Interviewer: The target is a response regulator receiver domain-containing protein from Frateuria: MTSPHDQHVSNRREPTDRAPGASAAVSRASSSARSLAILLVEDDALIRMDAADMLRDLGHDVVEAEYGPDAIAVLEGQPVDVLVTDVGLPGMSGTDLADRARRMQPGIGLVFATGDAELESRGGHHGAVILCKPYDSASLAESLRRARG

The starting nanobody, numbered sequentially like the target, is: EVQLVESGGGLVQPGGSLRLSCAASGFSFSDQTMYWVRQAPGKGLEWVATITGYFGDTYYVDSVKGRFTISRDNAKKSLYLQMNSLRAEDTAVYYCARPIVRPNGTPGRYGKDYYRGQGTLVTVSS

A model of the two together, with the target as the first chain:
């Protein structure tokens, strides 16, 4: 006897139309292959492009924003697993953005990319991870793991 | 289906005022950040103003600060741009815009991922 009551929860997952590189494919095969939805906020275009490439090579979906209000627009429109934000954004600071992100999506992970170690000593965001600039793919990956707990 | 319909454009003398309107449907308007963007003759799209959805904060390009005011009426699902002290360089087609957010997109004031309507022409000329 089969029941039509399956707990088939539709996971809203958009297919990517980008083929990953060979080294990225090897990296994804070694884990549970959980793709995160990352919101990356960085006003410097070269730094943002490099960080987005690293995150995508790690197997994640990345939405890029260069200003706090644009990041808020993303948070209004979709769930985000981790916010990776520069602290020194023009206008709205990364810490102000993180406060707003937690009010909008309480479970969101937080990574602050900064050259300012003073931010780490102040605290204020539960479970937030400080990622010192400049960073590489390994430290970025570790920061995501720690921000997710 | 997302629909945005701009209105209120026209011919106005320098120093004059116009109020643009945008009727929105097909999405949860009250929670959505909205933009006004414009396209002057022979130029690309330029961001003019933002109003965030959740917090209601407003932001403007420097050239219109103090002259233009973005606002919204969530009950009417309408976005507005009050334009005062108009100048010839404000001549453009004005578009109401809603960002499209994709897992690997680049939404934002200067991003290419947004819905917009057909636009409404504002001509500032003596």

Designer: None of these binders has been made or assayed, so all structures and binding effects are predictions.

Interviewer: What do the binder substitutions T33->Y, G53->K and N104->W do together?

Designer: T33 and G53 hydrogen-bond to target E76, and N104 to target R56, D61 and the V62 backbone. The variant is expected to be a far weaker binder than the start. No reliable pose emerges. Crowding is plausible, but no single substitution can be blamed.

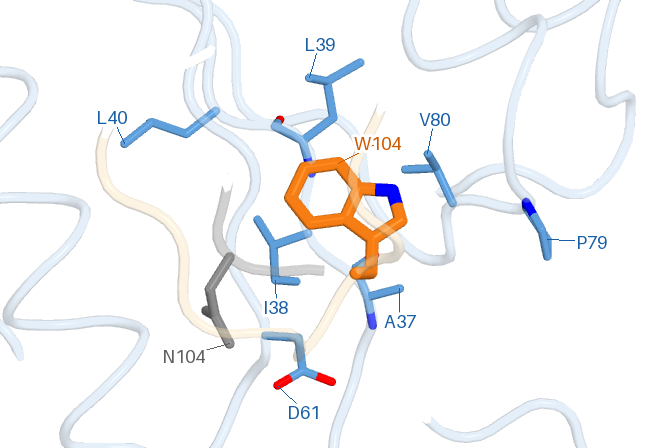
N104->W overlaid on the earlier pose near target L39 and D61, with the old side chain gray, the new orange and the target blue. The close-ups each come from a single predicted structure, whose polar contacts are dashed; the discussion ignores those that don't recur across predictions.

Interviewer: What about N104->T alone, where asparagine bonds to target R56, D61 and V62?

Designer: That is expected to reduce affinity sharply, leaving the pose uncertain. Threonine is polar too, so those bonds may need asparagine's particular reach and shape.

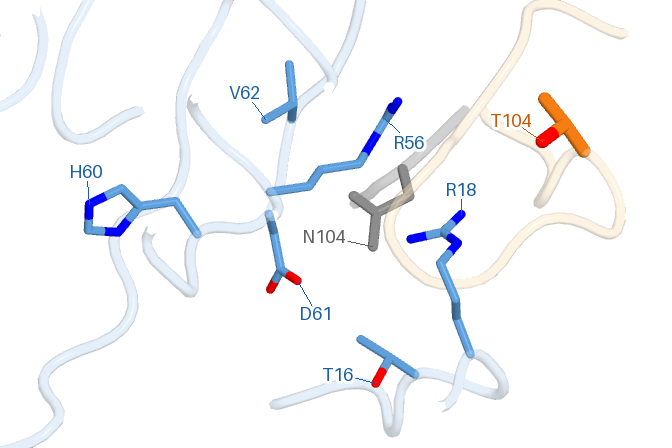
N104->T overlaid on the earlier pose, near target R56, D61 and V62.

Interviewer: Next come T33->S, V101->I and T106->V.

Designer: T33 touches target A73 and E76, V101 target V74 and Q78, and T106 target E64. This variant is expected to be a stronger binder and becomes the running best. The pose shifts, S33 and V106 keep the same partners, and I101 meets target V63 and V74. Extra hydrophobic contact may help, though the substitutions are not separated here.

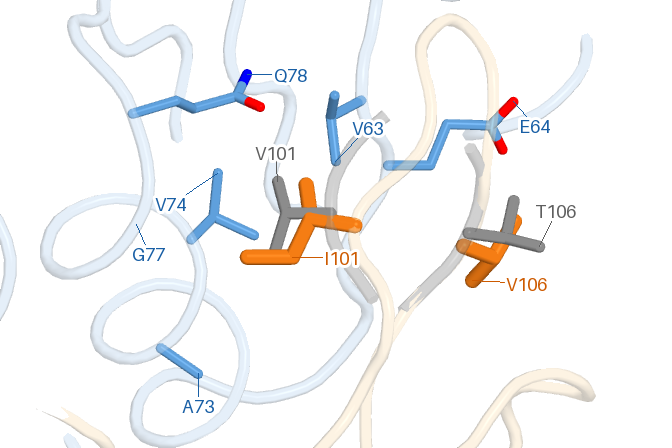
V101->I and T106->V with target V63, E64, V74 and Q78.

Interviewer: Binder Y110 now rests against target E66. What does Y110->R do?

Designer: Predicted affinity is about the same, so tyrosine stays. In a shifted pose, arginine forms a salt bridge with E66, perhaps only repaying the cost of stripping water from both charges.

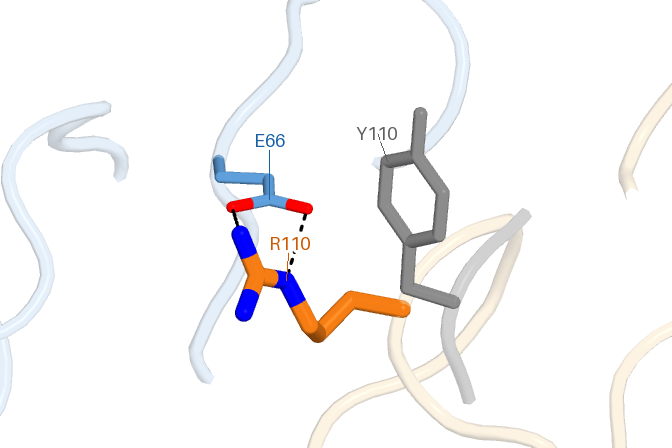
Y110->R beside target E66.

Interviewer: And V106->T, restoring threonine against target E64?

Designer: A far weaker binder is expected, with no dependable pose. The side chains are similar in size, which suggests that valine's nonpolar character matters in this design.

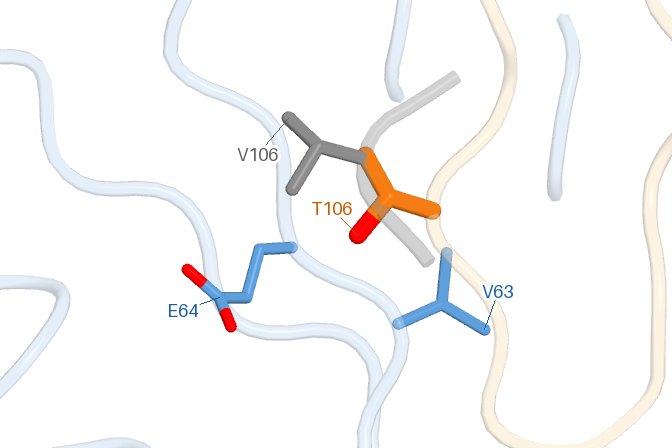
V106->T overlaid on the earlier pose, near target V63 and E64.

Interviewer: How does R109->L fare?

Designer: R109 lies against target Y67 and makes a backbone hydrogen bond to target D70. Leucine is expected to reduce affinity. It holds no steady contact, the pose moves, and binder N104 loses its backbone bond to target V62, so the disturbance seems to spread along CDR3.

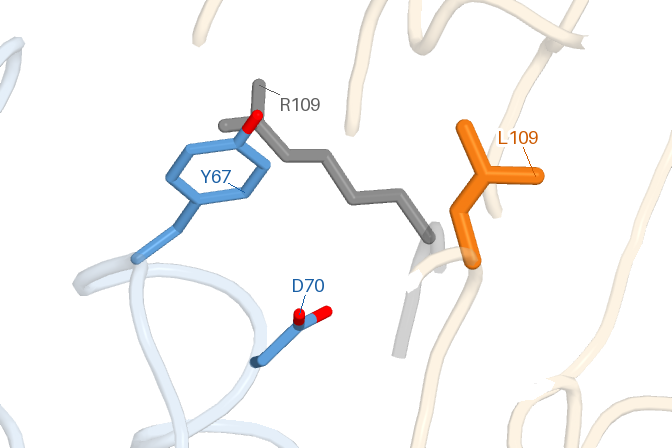
R109->L with target Y67 and D70.

Interviewer: In the binder's CDR1, Y35 hydrogen-bonds to target D70. What about Y35->R?

Designer: It is expected to reduce affinity greatly, and no convincing pose remains. Arginine complements aspartate's charge, but probably cannot reproduce the way the rigid ring positions a hydroxyl.

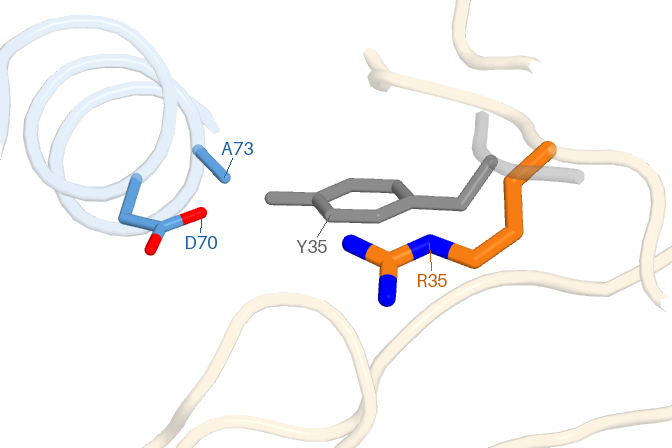
Y35->R with target D70 and A73.

Interviewer: And T52->K in CDR2, where threonine touches target I72?

Designer: This variant is expected to be a much weaker binder and cannot be placed reliably. A long, charged side chain likely fits poorly against that hydrophobic helix residue.

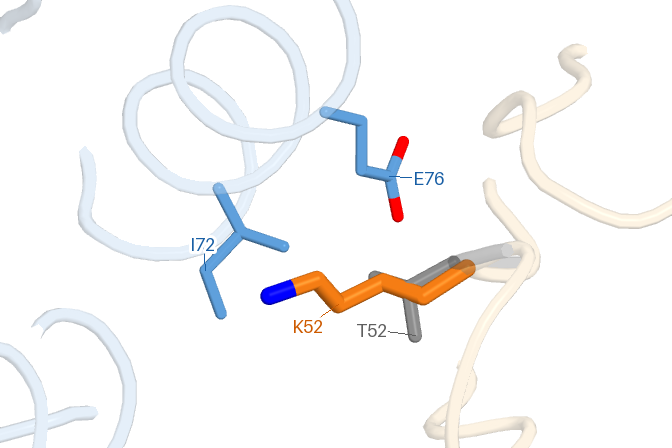
T52->K overlaid on the earlier pose, near target I72 and E76.

Interviewer: Binder P107 sits on target V63. What follows from P107->Y?

Designer: It is expected to enhance affinity and joins the running best. Tyrosine touches target V63 and V74, while its backbone hydrogen-bonds to the backbones of target E64 and E66. Replacing proline frees an amide hydrogen, which probably helps CDR3 pair with the target's strand.

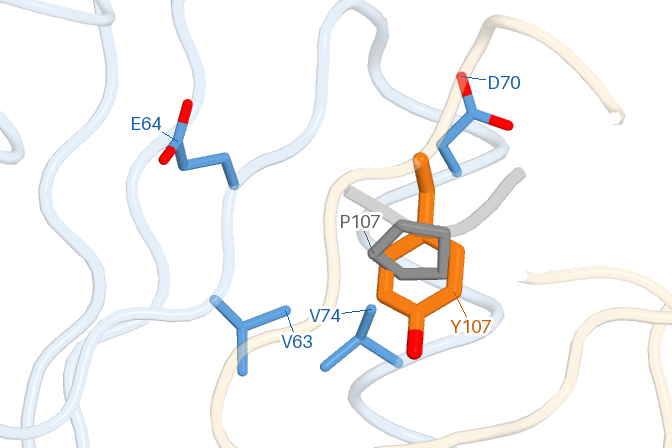
P107->Y with target V63, E64, D70 and V74.

Interviewer: What about P99->I, where proline only grazes target A73?

Designer: Affinity is expected to hold level, so proline stays. The pose shifts, isoleucine settles against A73, and binder K112 gains a salt bridge to target D70, but binder I101 loses target G77. These changes may cancel.

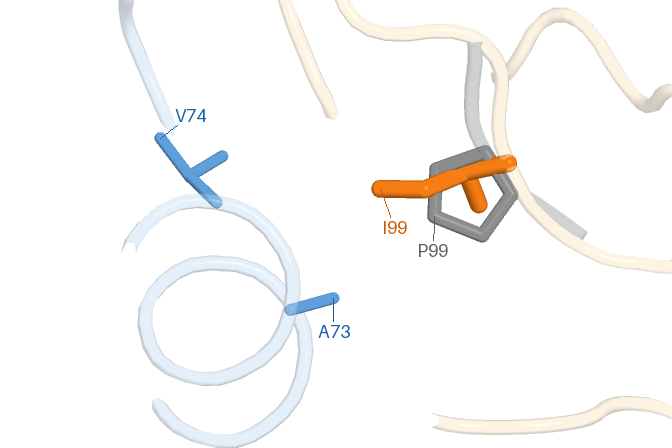
P99->I with target A73 and V74.

Interviewer: Back at the valine touching target E64, what does V106->N do?

Designer: It is expected to make a weaker binder. Asparagine still touches E64 in a shifted pose, with some contacts gained elsewhere. As with threonine, a polar group may be less suited to lying along glutamate's carbon chain.

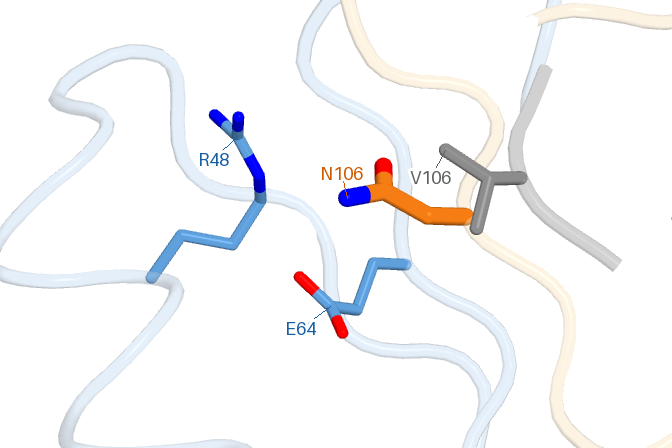
V106->N near target R48 and E64, with the old binder overlaid on the new pose.

Interviewer: Suppose S33->T, I101->V and Y107->P come together.

Designer: S33 contacts target A73 and E76, I101 target V74, G77 and Q78, and Y107 target V63, E64, E66 and V74. The combination is expected to reduce affinity steeply. T33 keeps its partners, but V101 retains only V74, and P107 only V63. Lost backbone pairing and packing plausibly both contribute.

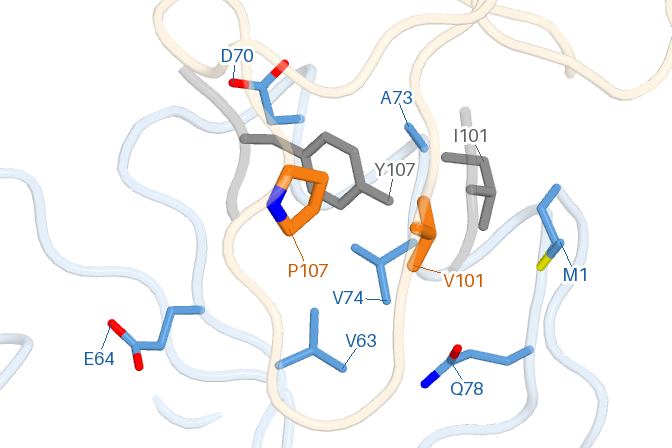
Y107->P and I101->V with target V63, E64, V74 and Q78.

Interviewer: And I101->V alone, against target V74, G77 and Q78?

Designer: A weaker binder is expected. Valine keeps only Q78, suggesting that isoleucine's extra carbon helps span this end of the helix.

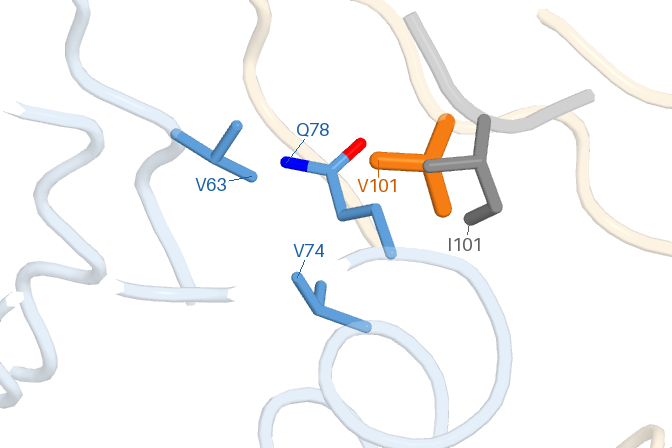
I101->V near target V63, V74 and Q78, with the old binder overlaid on the new pose.

Interviewer: What about F55->W, G108->H and Y110->R together?

Designer: F55 lies against target R100, R103 and M104, while G108 skims target E66 and D70, and Y110 now skims D70. The set is expected to reduce affinity. In a shifted pose, W55 loses M104, H108 hydrogen-bonds to E66, and R110 brushes E66. Binder Y35 also loses its bond to D70. The losses may outweigh the gains, but the responsible substitution is unclear.

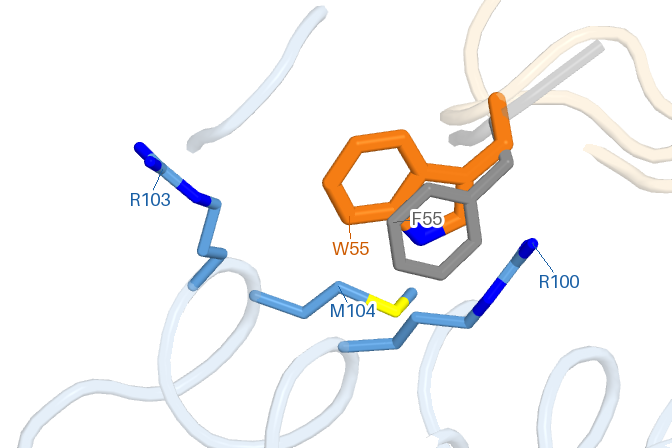
F55->W near target R100, R103 and M104, with the old binder overlaid on the new pose.

Interviewer: How does G108->T do, given glycine's faint contact with target E66 and D70?

Designer: It is expected to enhance affinity and is carried forward. Threonine rests on E66, binder R109 gains a backbone hydrogen bond to E66, and binder K112 forms a salt bridge with D70. Replacing flexible glycine may steady the loop.

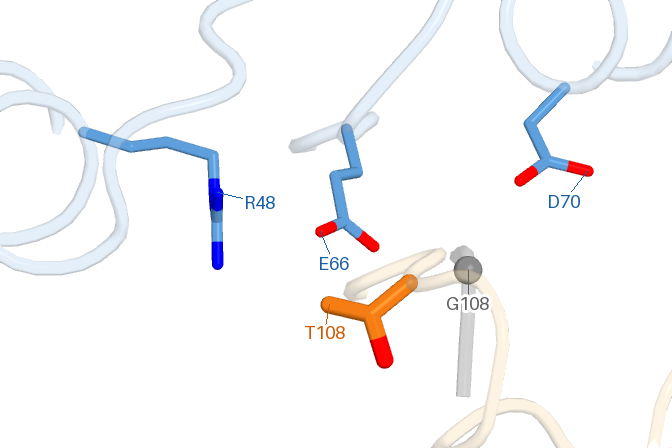
G108->T with target R48, E66 and D70.

Interviewer: Binder Y110 now has no lasting target contact. What about Y110->D?

Designer: This variant is expected to be a stronger binder and becomes the running best. Aspartate makes no lasting contact either, so the contacts do not explain the gain.

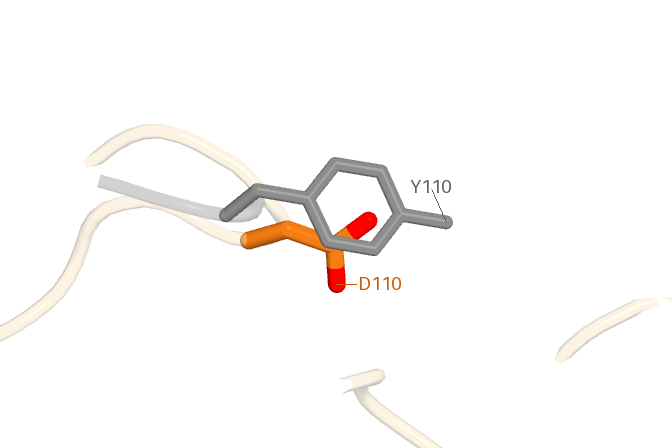
Y110->D, with no target residue close enough to draw.

Interviewer: And R109->I, where arginine touches target Y67 and its backbone bonds to target E66?

Designer: Expected affinity is essentially unchanged, so arginine stays. Isoleucine keeps both contacts and leans on E66, while binder W47 reaches Y67. The charge appears dispensable here, although leucine fared worse in an earlier version of the loop.

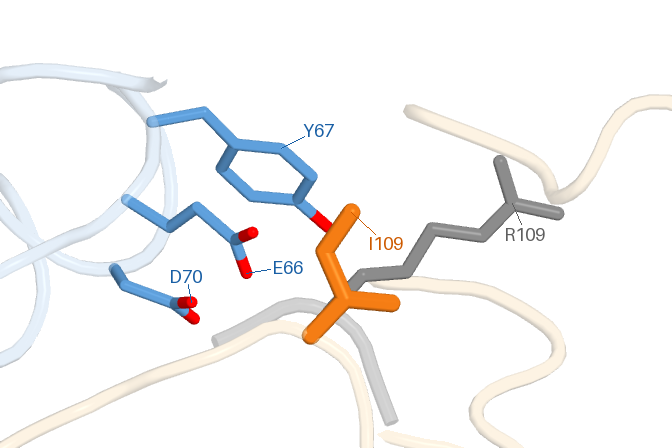
R109->I with target E66, Y67 and D70.

Interviewer: Which design is best overall?

Designer: The one carrying T33->S, V101->I, T106->V, P107->Y, G108->T and Y110->D, which is expected to be a far stronger binder than the start and has a confidently modelled interface: EVQLVESGGGLVQPGGSLRLSCAASGFSFSDQSMYWVRQAPGKGLEWVATITGYFGDTYYVDSVKGRFTISRDNAKKSLYLQMNSLRAEDTAVYYCARPIIRPNGVYTRDGKDYYRGQGTLVTVSS

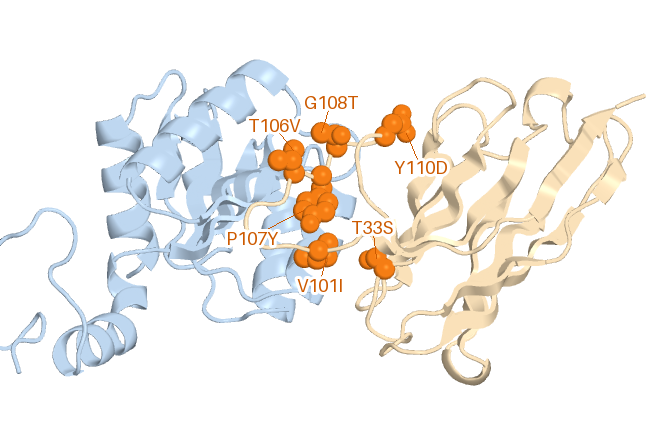
The final complex, with the target pale blue, the binder pale orange and side chains that differ from the start as orange spheres.

Interviewer: What does this target want from a binder?

Designer: The predictions favor a CDR3 whose backbone pairs with target E64 and E66 through G105 and Y107. Around that pairing, they favor asparagine at 104 beside target D61 and V62, nonpolar valine at 106, and substantial packing from I101 and Y107 against target V74. Threonine suits 108, aspartate suits 110 for unclear reasons, and 109 accepts arginine or isoleucine.

Elsewhere, they favor keeping binder S33 and G53 bonded to target E76, binder Y35 and K112 to target D70, and binder D57 to target R100, with the binder's aromatic Y54 and F55 over target R103 and M104. They disfavor proline at 107, threonine at 104, polar replacements at 106, a shorter side chain at 101, and long, positively charged residues at 35 and 52.